User: Which surface of bacterial 6-carboxy-5,6,7,8-tetrahydropterin synthase does this 73-residue minibinder cover?

Target: MFRLSINDHIMIAHSLPDPFFGPAQHMHGATLAVEAHFETAELDSHGVVLDIGRAGEILSAALDPLRYANLDEHPDFAGKISTTEVIAAHIGSRLRAALADRPDISIAVTLDENPNARVTYTVPPAPTLHPADPGPRQV

Starting binder: GLYLNVRARRKEFEEIIPFIKKLLKQSEYARFLQDEVVEAIEKGKKLGVDEIEIEVEDDEETGTATLKVTYEN

Modelled complex:
């Protein structure tokens, strides 16, 4: 397996409105360190997982709507508690959509709000059809 | 209460000002720190630092707000 990793960061504000979260129920702002992982078993015709410039642009585009945002007001988080896990899943889904042409690339997103803990979301692979189902001619 | 802990690189110093000011305005006690945060960021620019860490915490129980700034090269 080959892995390309791209680093970036975002600054966000949010509140986690559930007694479970204690002080984090109140508005707070933080810088989230972001790492995107792109993995494949085989290199492309240029000998890379993915062009590094494209990978950086894709990550930056996925992060841009979140930069300097209050997630309590963000429509993509409406009706959700914007935990680190939910934010990671949001970023991961945007990366998956941006690489729809490369289903062979596995994607993961790691978010780090503090030095003691980080969250990784591994984007699920798309469901596959059974390869032995050739359609009507098999009947 | 409001809690803020952000790290900004030099190229982000202008963009973080309106973001932080908007957040501070939501707090009865931390809203009075807006000018101090701006001054801290301006000082970081003059010093040519690579990064600034800004931590703001209000305490509604004591009616206070504190600002801590760390400059890094």
């Amino acid at each position: 397996m080959f892995r390309l990793s791209i680093n970036d960061h975002i600054m966000i504000a949010h509140s986690l409105p559930d007694p479970f979260f204690g002080p984090a129920q109140h508005m707070h702002g933080a810088t989230l360190a972001v790492e995107a992982h792109f993995e494949t078993a085989e290199l492309d015709s240029h000998g890379v997982v993915l062009d590094i410039g494209r990978a950086g642009e894709i990550l930056s585009a996925a992060l841009d709507p979140l930069r300097y945002a209050n997630l309590d007001e963000h429509p993509d988080f409406a009706g959700k508690i914007s935990t680190t896990e939910v934010i990671a899943a949001h970023i991961g889904s945007r990366l998956r959509a941006a690489l729809a042409d490369r289903p062979d690339i596995s994607i993961a997103v790691t978010l780090d709000e503090n030095p003691n803990a980080r969250v990784t979301y591994t984007v699920p692979p798309a469901p596959t059809l059974h390869p032995a189902d050739p359609g009507p001619r098999q009947v | 209460g409001l809690y803020l802990n952000v790290r900004a690189r030099r190229k982000e110093f202008e963009e973080i000002i309106p973001f932080i000011k908007k957040l501070l305005k939501q707090s009865e006690y931390a809203r009075f720190l807006q000018d101090e945060v701006v001054e801290a960021i301006e000082k970081g620019k003059k010093l040519g630092v690579d990064e600034i860490e800004i931590e703001v915490e209000d305490d509604e129980e004591t009616g206070t707000a504190t600002l801590k700034v760390t400059y890094e090269n």

Advisor: It covers a strand edge and the largely hydrophobic patch beside it. The binder's first strand pairs with the backbone of target Met27, Gly29 and Thr31, while its first helix lies across target His9, Met11, Ile12, Ala13 and Tyr68. All structures and outcomes here are computed, so every effect on binding is a prediction rather than a measurement.

User: With the starting binder as the working design, what does p.Asn5Asp + p.Glu12Asp do?

Advisor: The predicted effect is strongly negative, and no reliable pose emerges. Binder Asn5 makes backbone hydrogen bonds to target Gly29 and Thr31, while Glu12, on the first helix, hydrogen-bonds to target His9 and Tyr68. The shorter aspartate may not reach those partners, although the new charge on the strand could also matter.

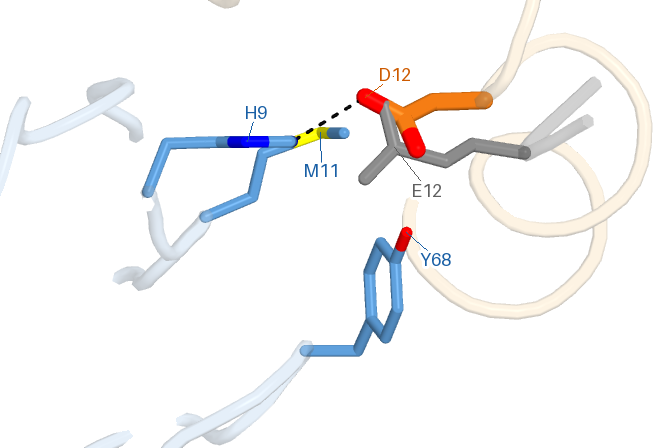
The p.Glu12Asp site, with the old side chain in gray, the new one in orange, and target His9, Met11 and Tyr68 in blue. The close-ups each come from a single predicted structure, whose polar contacts are dashed; the text goes by what most predictions agree on, which may be fewer bonds.

User: What about p.Leu4Tyr + p.Glu12Asp?

Advisor: This variant is also predicted to be very damaging, with its placement uncertain. Binder Leu4, on the first strand, rests against target Gly29, where tyrosine may be too bulky. The shared p.Glu12Asp is a suspect, but neither variant isolates it.

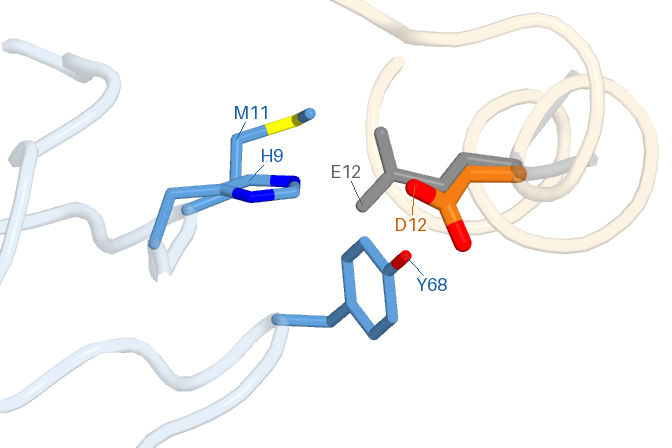
The p.Glu12Asp mutation overlaid on the earlier pose, beside target His9, Met11 and Tyr68.

User: How does p.Leu23Met fare?

Advisor: The modelled interaction gets weaker. Leu23, on the binder's first helix, contacts target Ala13 and Met27. Methionine keeps both and adds target His28, but binder Leu2 loses its contact with Met27. The longer chain may disturb its neighbour's packing.

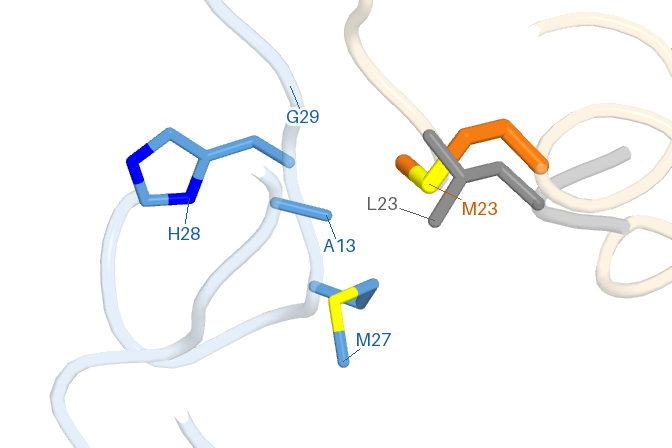
The p.Leu23Met mutation among target Ala13, Met27, His28 and Gly29.

User: And p.Gly1Asn + p.Val6Thr?

Advisor: The pair is predicted to be highly damaging, leaving no dependable complex. The binder's terminal Gly1 only grazes target His26 and Met27, whereas Val6, on the strand, sits against target Met11 and Ala30. Threonine has valine's shape but brings a hydroxyl, which plausibly suits this nonpolar spot poorly.

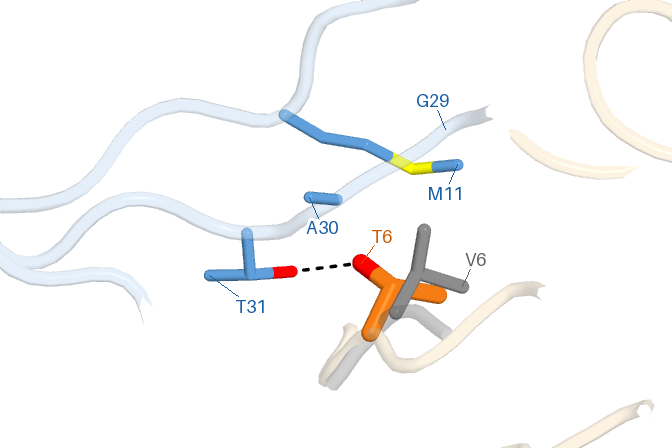
The p.Val6Thr mutation with target Met11, Gly29, Ala30 and Thr31.

User: What happens with p.Glu15Trp?

Advisor: The modelled interaction gets much weaker, and the pose becomes unreliable. Glu15, on the binder helix, both leans on target Tyr68 and hydrogen-bonds to it. Tryptophan replaces a good hydrogen-bond acceptor with a large ring, which may break that bond or crowd the tyrosine.

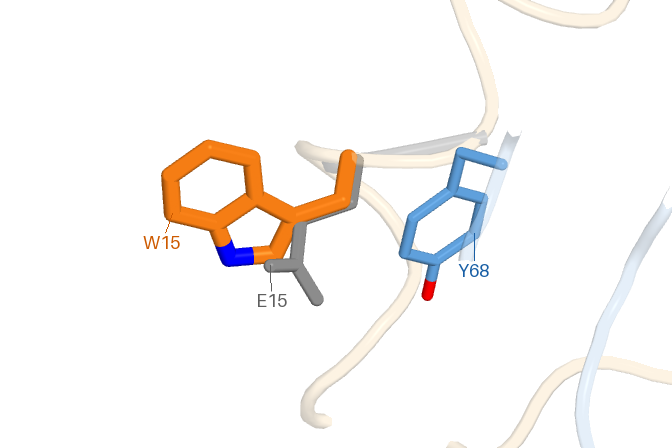
The p.Glu15Trp mutation beside target Tyr68.

User: What does p.Val6Thr + p.Arg7Tyr give?

Advisor: It gives a large negative predicted effect, without a clear binding mode. Binder Arg7 has a backbone hydrogen bond with target Thr31, which tyrosine could in principle keep. That points again to the polar threonine near target Met11, without clearing the tyrosine.

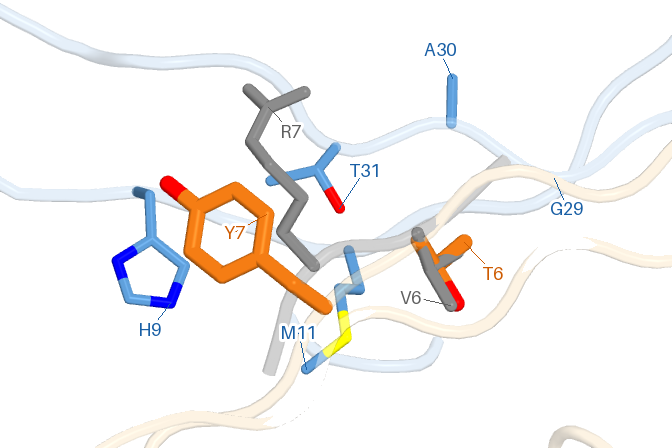
The p.Val6Thr + p.Arg7Tyr pair near target His9, Met11, Ala30 and Thr31.

User: How about p.Glu15Ile + p.Phe19Ile?

Advisor: These helix mutations are predicted to be severely damaging, and the binder cannot be placed with confidence. Its Phe19 spans target Met11, Ile12, Ala13 and Tyr68. Isoleucine probably covers less of that patch, and at position 15 it cannot supply the hydrogen bond to Tyr68.

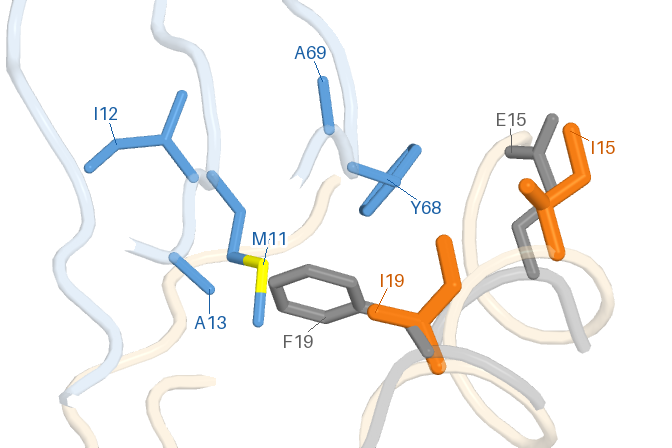
The p.Glu15Ile + p.Phe19Ile pair with target Met11, Ile12, Ala13 and Tyr68.

User: And p.Gly1Ser + p.Glu12Lys?

Advisor: The predicted effect is sharply negative, with no settled pose. Binder Gly1 has little contact to lose, so the likelier cause is the charge reversal at position 12, which removes the acceptor facing target His9 and Tyr68.

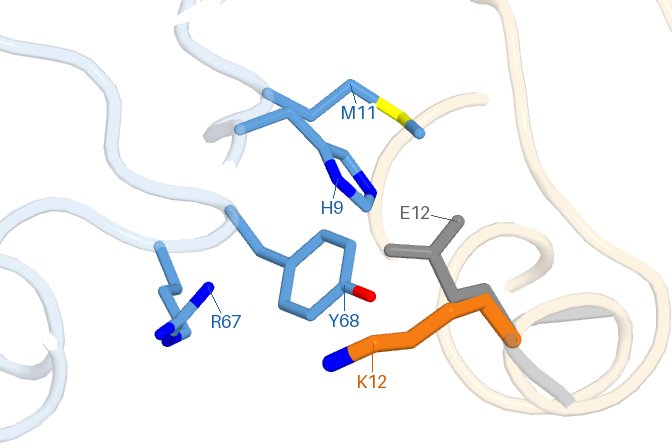
The p.Glu12Lys mutation overlaid on the earlier pose, near target His9, Met11, Arg67 and Tyr68.

User: What comes of p.Leu2Ile + p.Phe19Leu?

Advisor: The modelled interaction gets far weaker and loses its defined geometry. Leu2, in the binder's opening loop, touches target Met27. Both replacements remain hydrophobic, so shape seems to matter, perhaps especially the broad ring of binder Phe19.

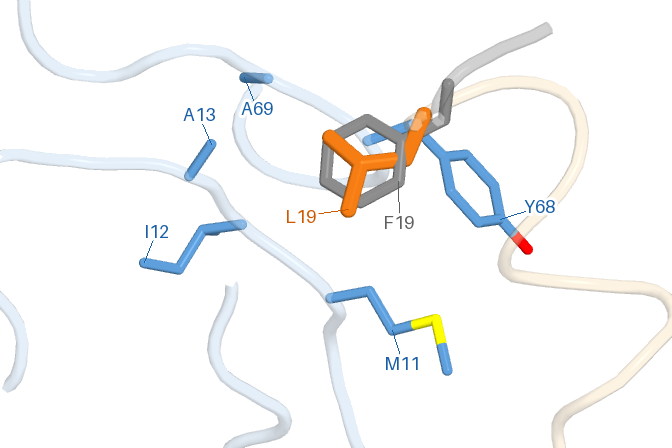
The p.Phe19Leu mutation facing target Met11, Ile12, Ala13, Tyr68 and Ala69.

User: What about p.Ala8Met + p.Phe32Lys?

Advisor: This variant is predicted to be advantageous and becomes the working design. Ala8, on the binder strand, skims target Met11, and methionine makes no consistent target contact here. Position 32, on the second helix, makes none before or after. Elsewhere, binder Glu12 gains contact with target Met11, and binder Ile16 with target Tyr68. The first helix may be settling differently, but neither mutation can be credited alone.

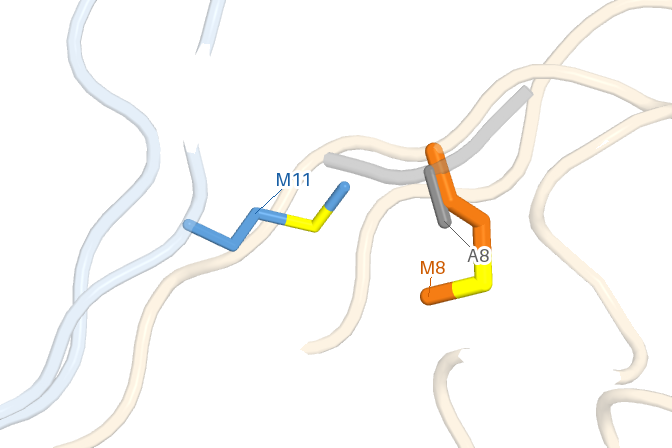
The p.Ala8Met mutation near target Met11.

User: What does p.Leu4His do on that background?

Advisor: Its predicted effect is strongly negative, with no trustworthy pose. Binder Leu4 lies against target Gly29, and a polar ring may fit poorly so close to the paired strands. The earlier variant with tyrosine here is consistent with that reading.

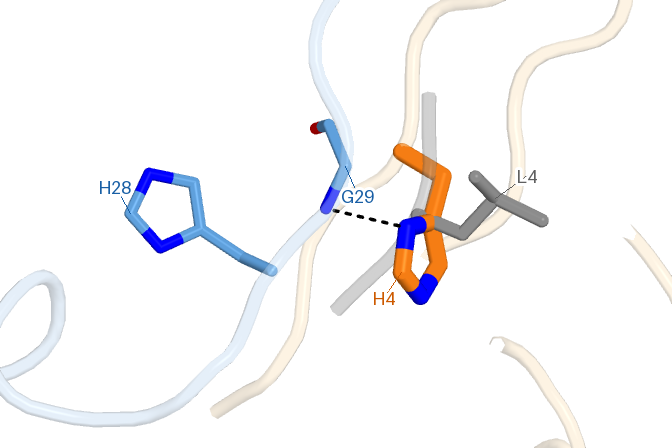
The p.Leu4His mutation beside target His28 and Gly29.

User: And p.Tyr3Arg + p.Gly48Asp?

Advisor: Together they are predicted to be very damaging, leaving the arrangement unresolved. Binder Tyr3 pairs through its backbone with target Met27 and Gly29 and rests on target His28, packing that arginine may disturb. Binder Gly48 has no lasting target contact, but replacing a loop glycine could strain the fold.

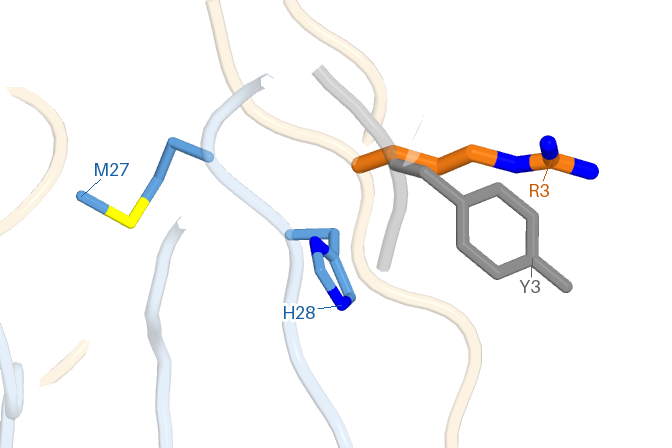
The p.Tyr3Arg mutation with target Met27 and His28.

User: How does p.Arg9Asn + p.Leu23Ser fare?

Advisor: The modelled interaction gets much weaker, and no convincing complex remains. Arg9, on the binder strand, contacts target His9. At position 23, a small polar serine probably gives up leucine's hydrophobic cover of target Ala13 and Met27.

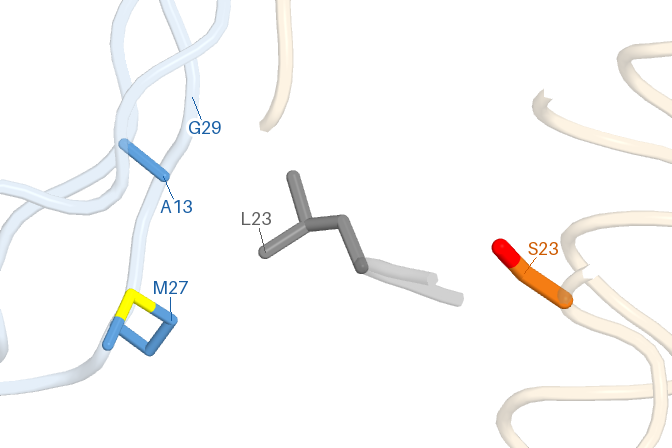
The p.Leu23Ser mutation overlaid on the earlier pose, near target Ala13, Met27 and Gly29.

User: And p.Arg9Asn + p.Asp58Glu?

Advisor: The predicted effect is positive, and both mutations join the working design. Binder Asn9 only brushes target His9, and position 58, on the second strand, has no stable target contact with either side chain, so the contacts do not explain the gain. The result does suggest that p.Leu23Ser is the main problem in the previous variant.

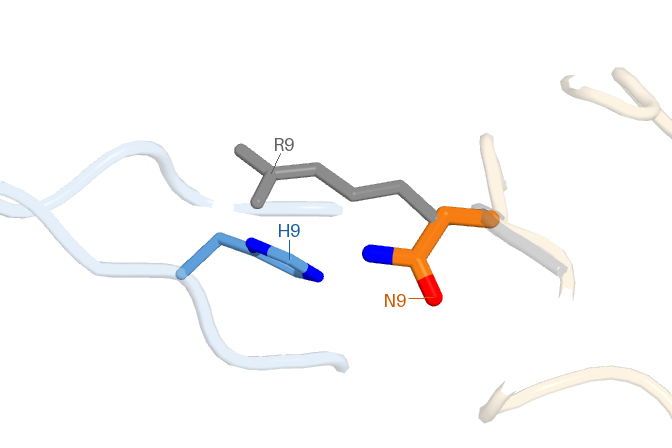
The p.Arg9Asn mutation beside target His9.

User: What happens with p.Val6Phe?

Advisor: The modelled interaction gets much stronger, so this mutation is carried forward. Binder Phe6 keeps valine's contacts with target Met11 and Ala30 and adds Gly29. Binder Phe19 trades target Met11 for Ala69, while binder Leu4 and Leu23 lose target Gly29 and Met27, respectively. The larger ring seems to fill the hydrophobic space well enough to outweigh those losses.

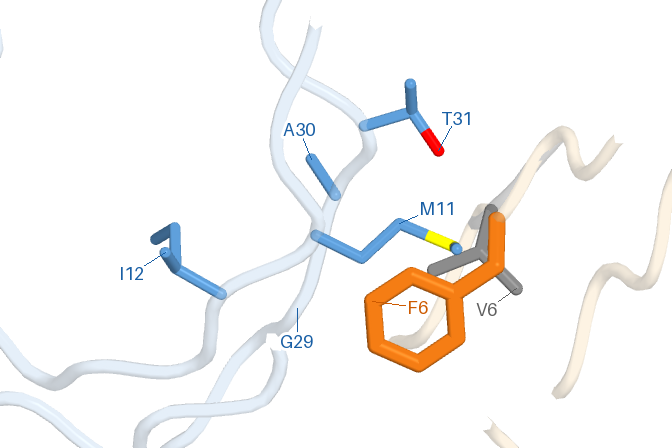
The p.Val6Phe mutation among target Met11, Ile12, Gly29, Ala30 and Thr31.

User: What about p.Leu2Lys + p.Asn5Trp?

Advisor: This pair is predicted to be highly damaging, and the binder shifts. Its position 2 moves from target Met27 to His26. Trp5 reaches target Pro23 and His28 and takes over binder Tyr3's backbone bonds to target Met27 and Gly29, while binder Phe6 loses target Ala30. The strand appears to slip out of register, and the new contacts seem not to compensate.

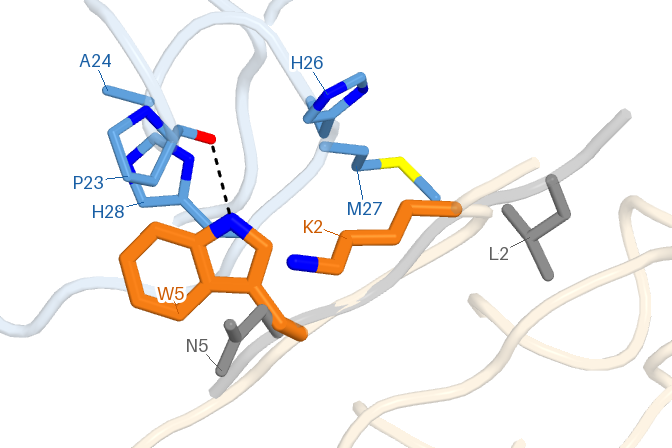
The p.Leu2Lys + p.Asn5Trp pair, with the old binder overlaid on the new pose, near target Pro23, His26, Met27 and His28.

User: How about p.Phe6Gln + p.Glu12Leu?

Advisor: The predicted effect is heavily negative, with no credible placement. Glutamine brings a polar amide to the site against target Met11 and Ala30, while leucine cannot keep glutamate's hydrogen bond to target His9. Either mismatch could be responsible.

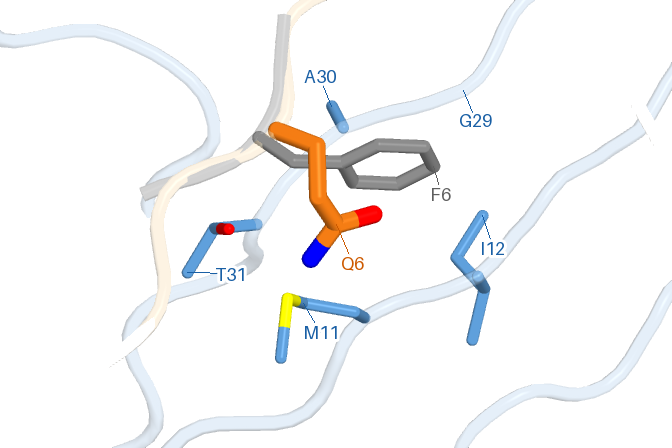
The p.Phe6Gln mutation overlaid on the earlier pose, near target Met11, Gly29 and Ala30.

User: And p.Phe6His?

Advisor: It is predicted to be very damaging, and the pose is again uncertain. Histidine keeps an aromatic ring but is smaller and more polar. Since valine serves here while the threonine and glutamine variants do poorly, the site on target Met11, Gly29 and Ala30 seems to need hydrophobicity first and size second.

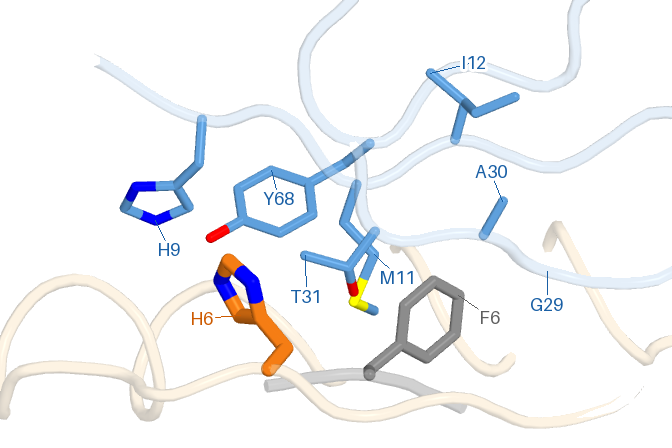
The p.Phe6His mutation with target residues including Met11, Gly29 and Ala30.

User: What does p.Gly1Val do?

Advisor: It is predicted to be tolerated, with essentially no change, so the working design keeps glycine. Valine turns a glancing approach to target His26 into real packing, but that contact at the rim apparently adds little.

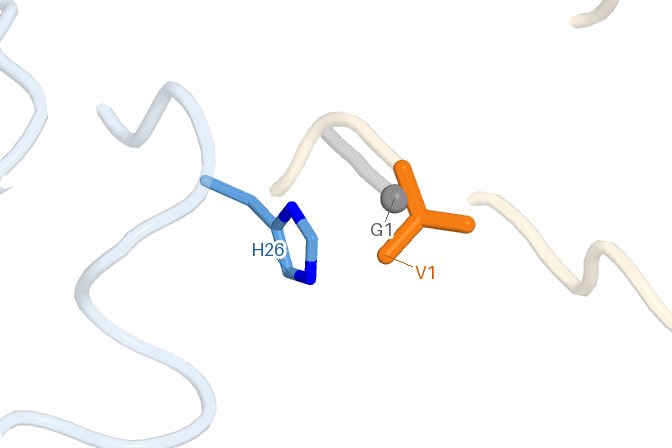
The p.Gly1Val mutation beside target His26.

User: Which design comes out best, and what does this target want from a binder?

Advisor: The best carries p.Val6Phe + p.Ala8Met + p.Arg9Asn + p.Phe32Lys + p.Asp58Glu. Its modelled interaction is far stronger than the starting binder's, with a confidently predicted interface in which binder Met8 also contacts target Met11.

Final binder: GLYLNFRMNRKEFEEIIPFIKKLLKQSEYARKLQDEVVEAIEKGKKLGVDEIEIEVEEDEETGTATLKVTYEN

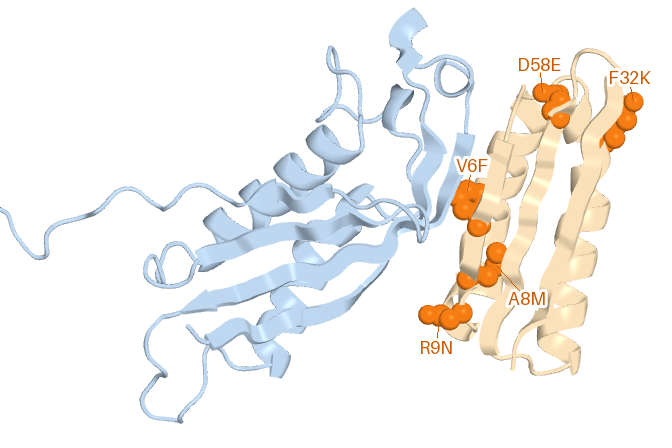
The whole final complex, with the target in pale blue, the binder in pale orange and the side chains that differ from the start as orange spheres.

The predictions favor a binder strand held in register, with positions 3, 5 and 7 making backbone hydrogen bonds along target Met27, Gly29 and Thr31. They favor leucines at binder positions 2 and 4 and, most clearly, a large nonpolar ring at 6 against target Met11, Gly29 and Ala30.

On the binder helix, they favor glutamates at 12 and 15 to hydrogen-bond with target His9 and Tyr68, with hydrophobic Ile16, Phe19 and Leu23 covering target Met11, Ile12, Ala13, Tyr68 and Ala69. Binder Lys22 adds a salt bridge to target Glu73. The case for positions 12 and 19 rests on paired mutations, and that for 16 and 22 on modelled contacts alone.

They disfavor polar side chains at binder position 6, polar rings at 4, tryptophan at 15, methionine or serine at 23, and changes that slide the strand along the target's edge.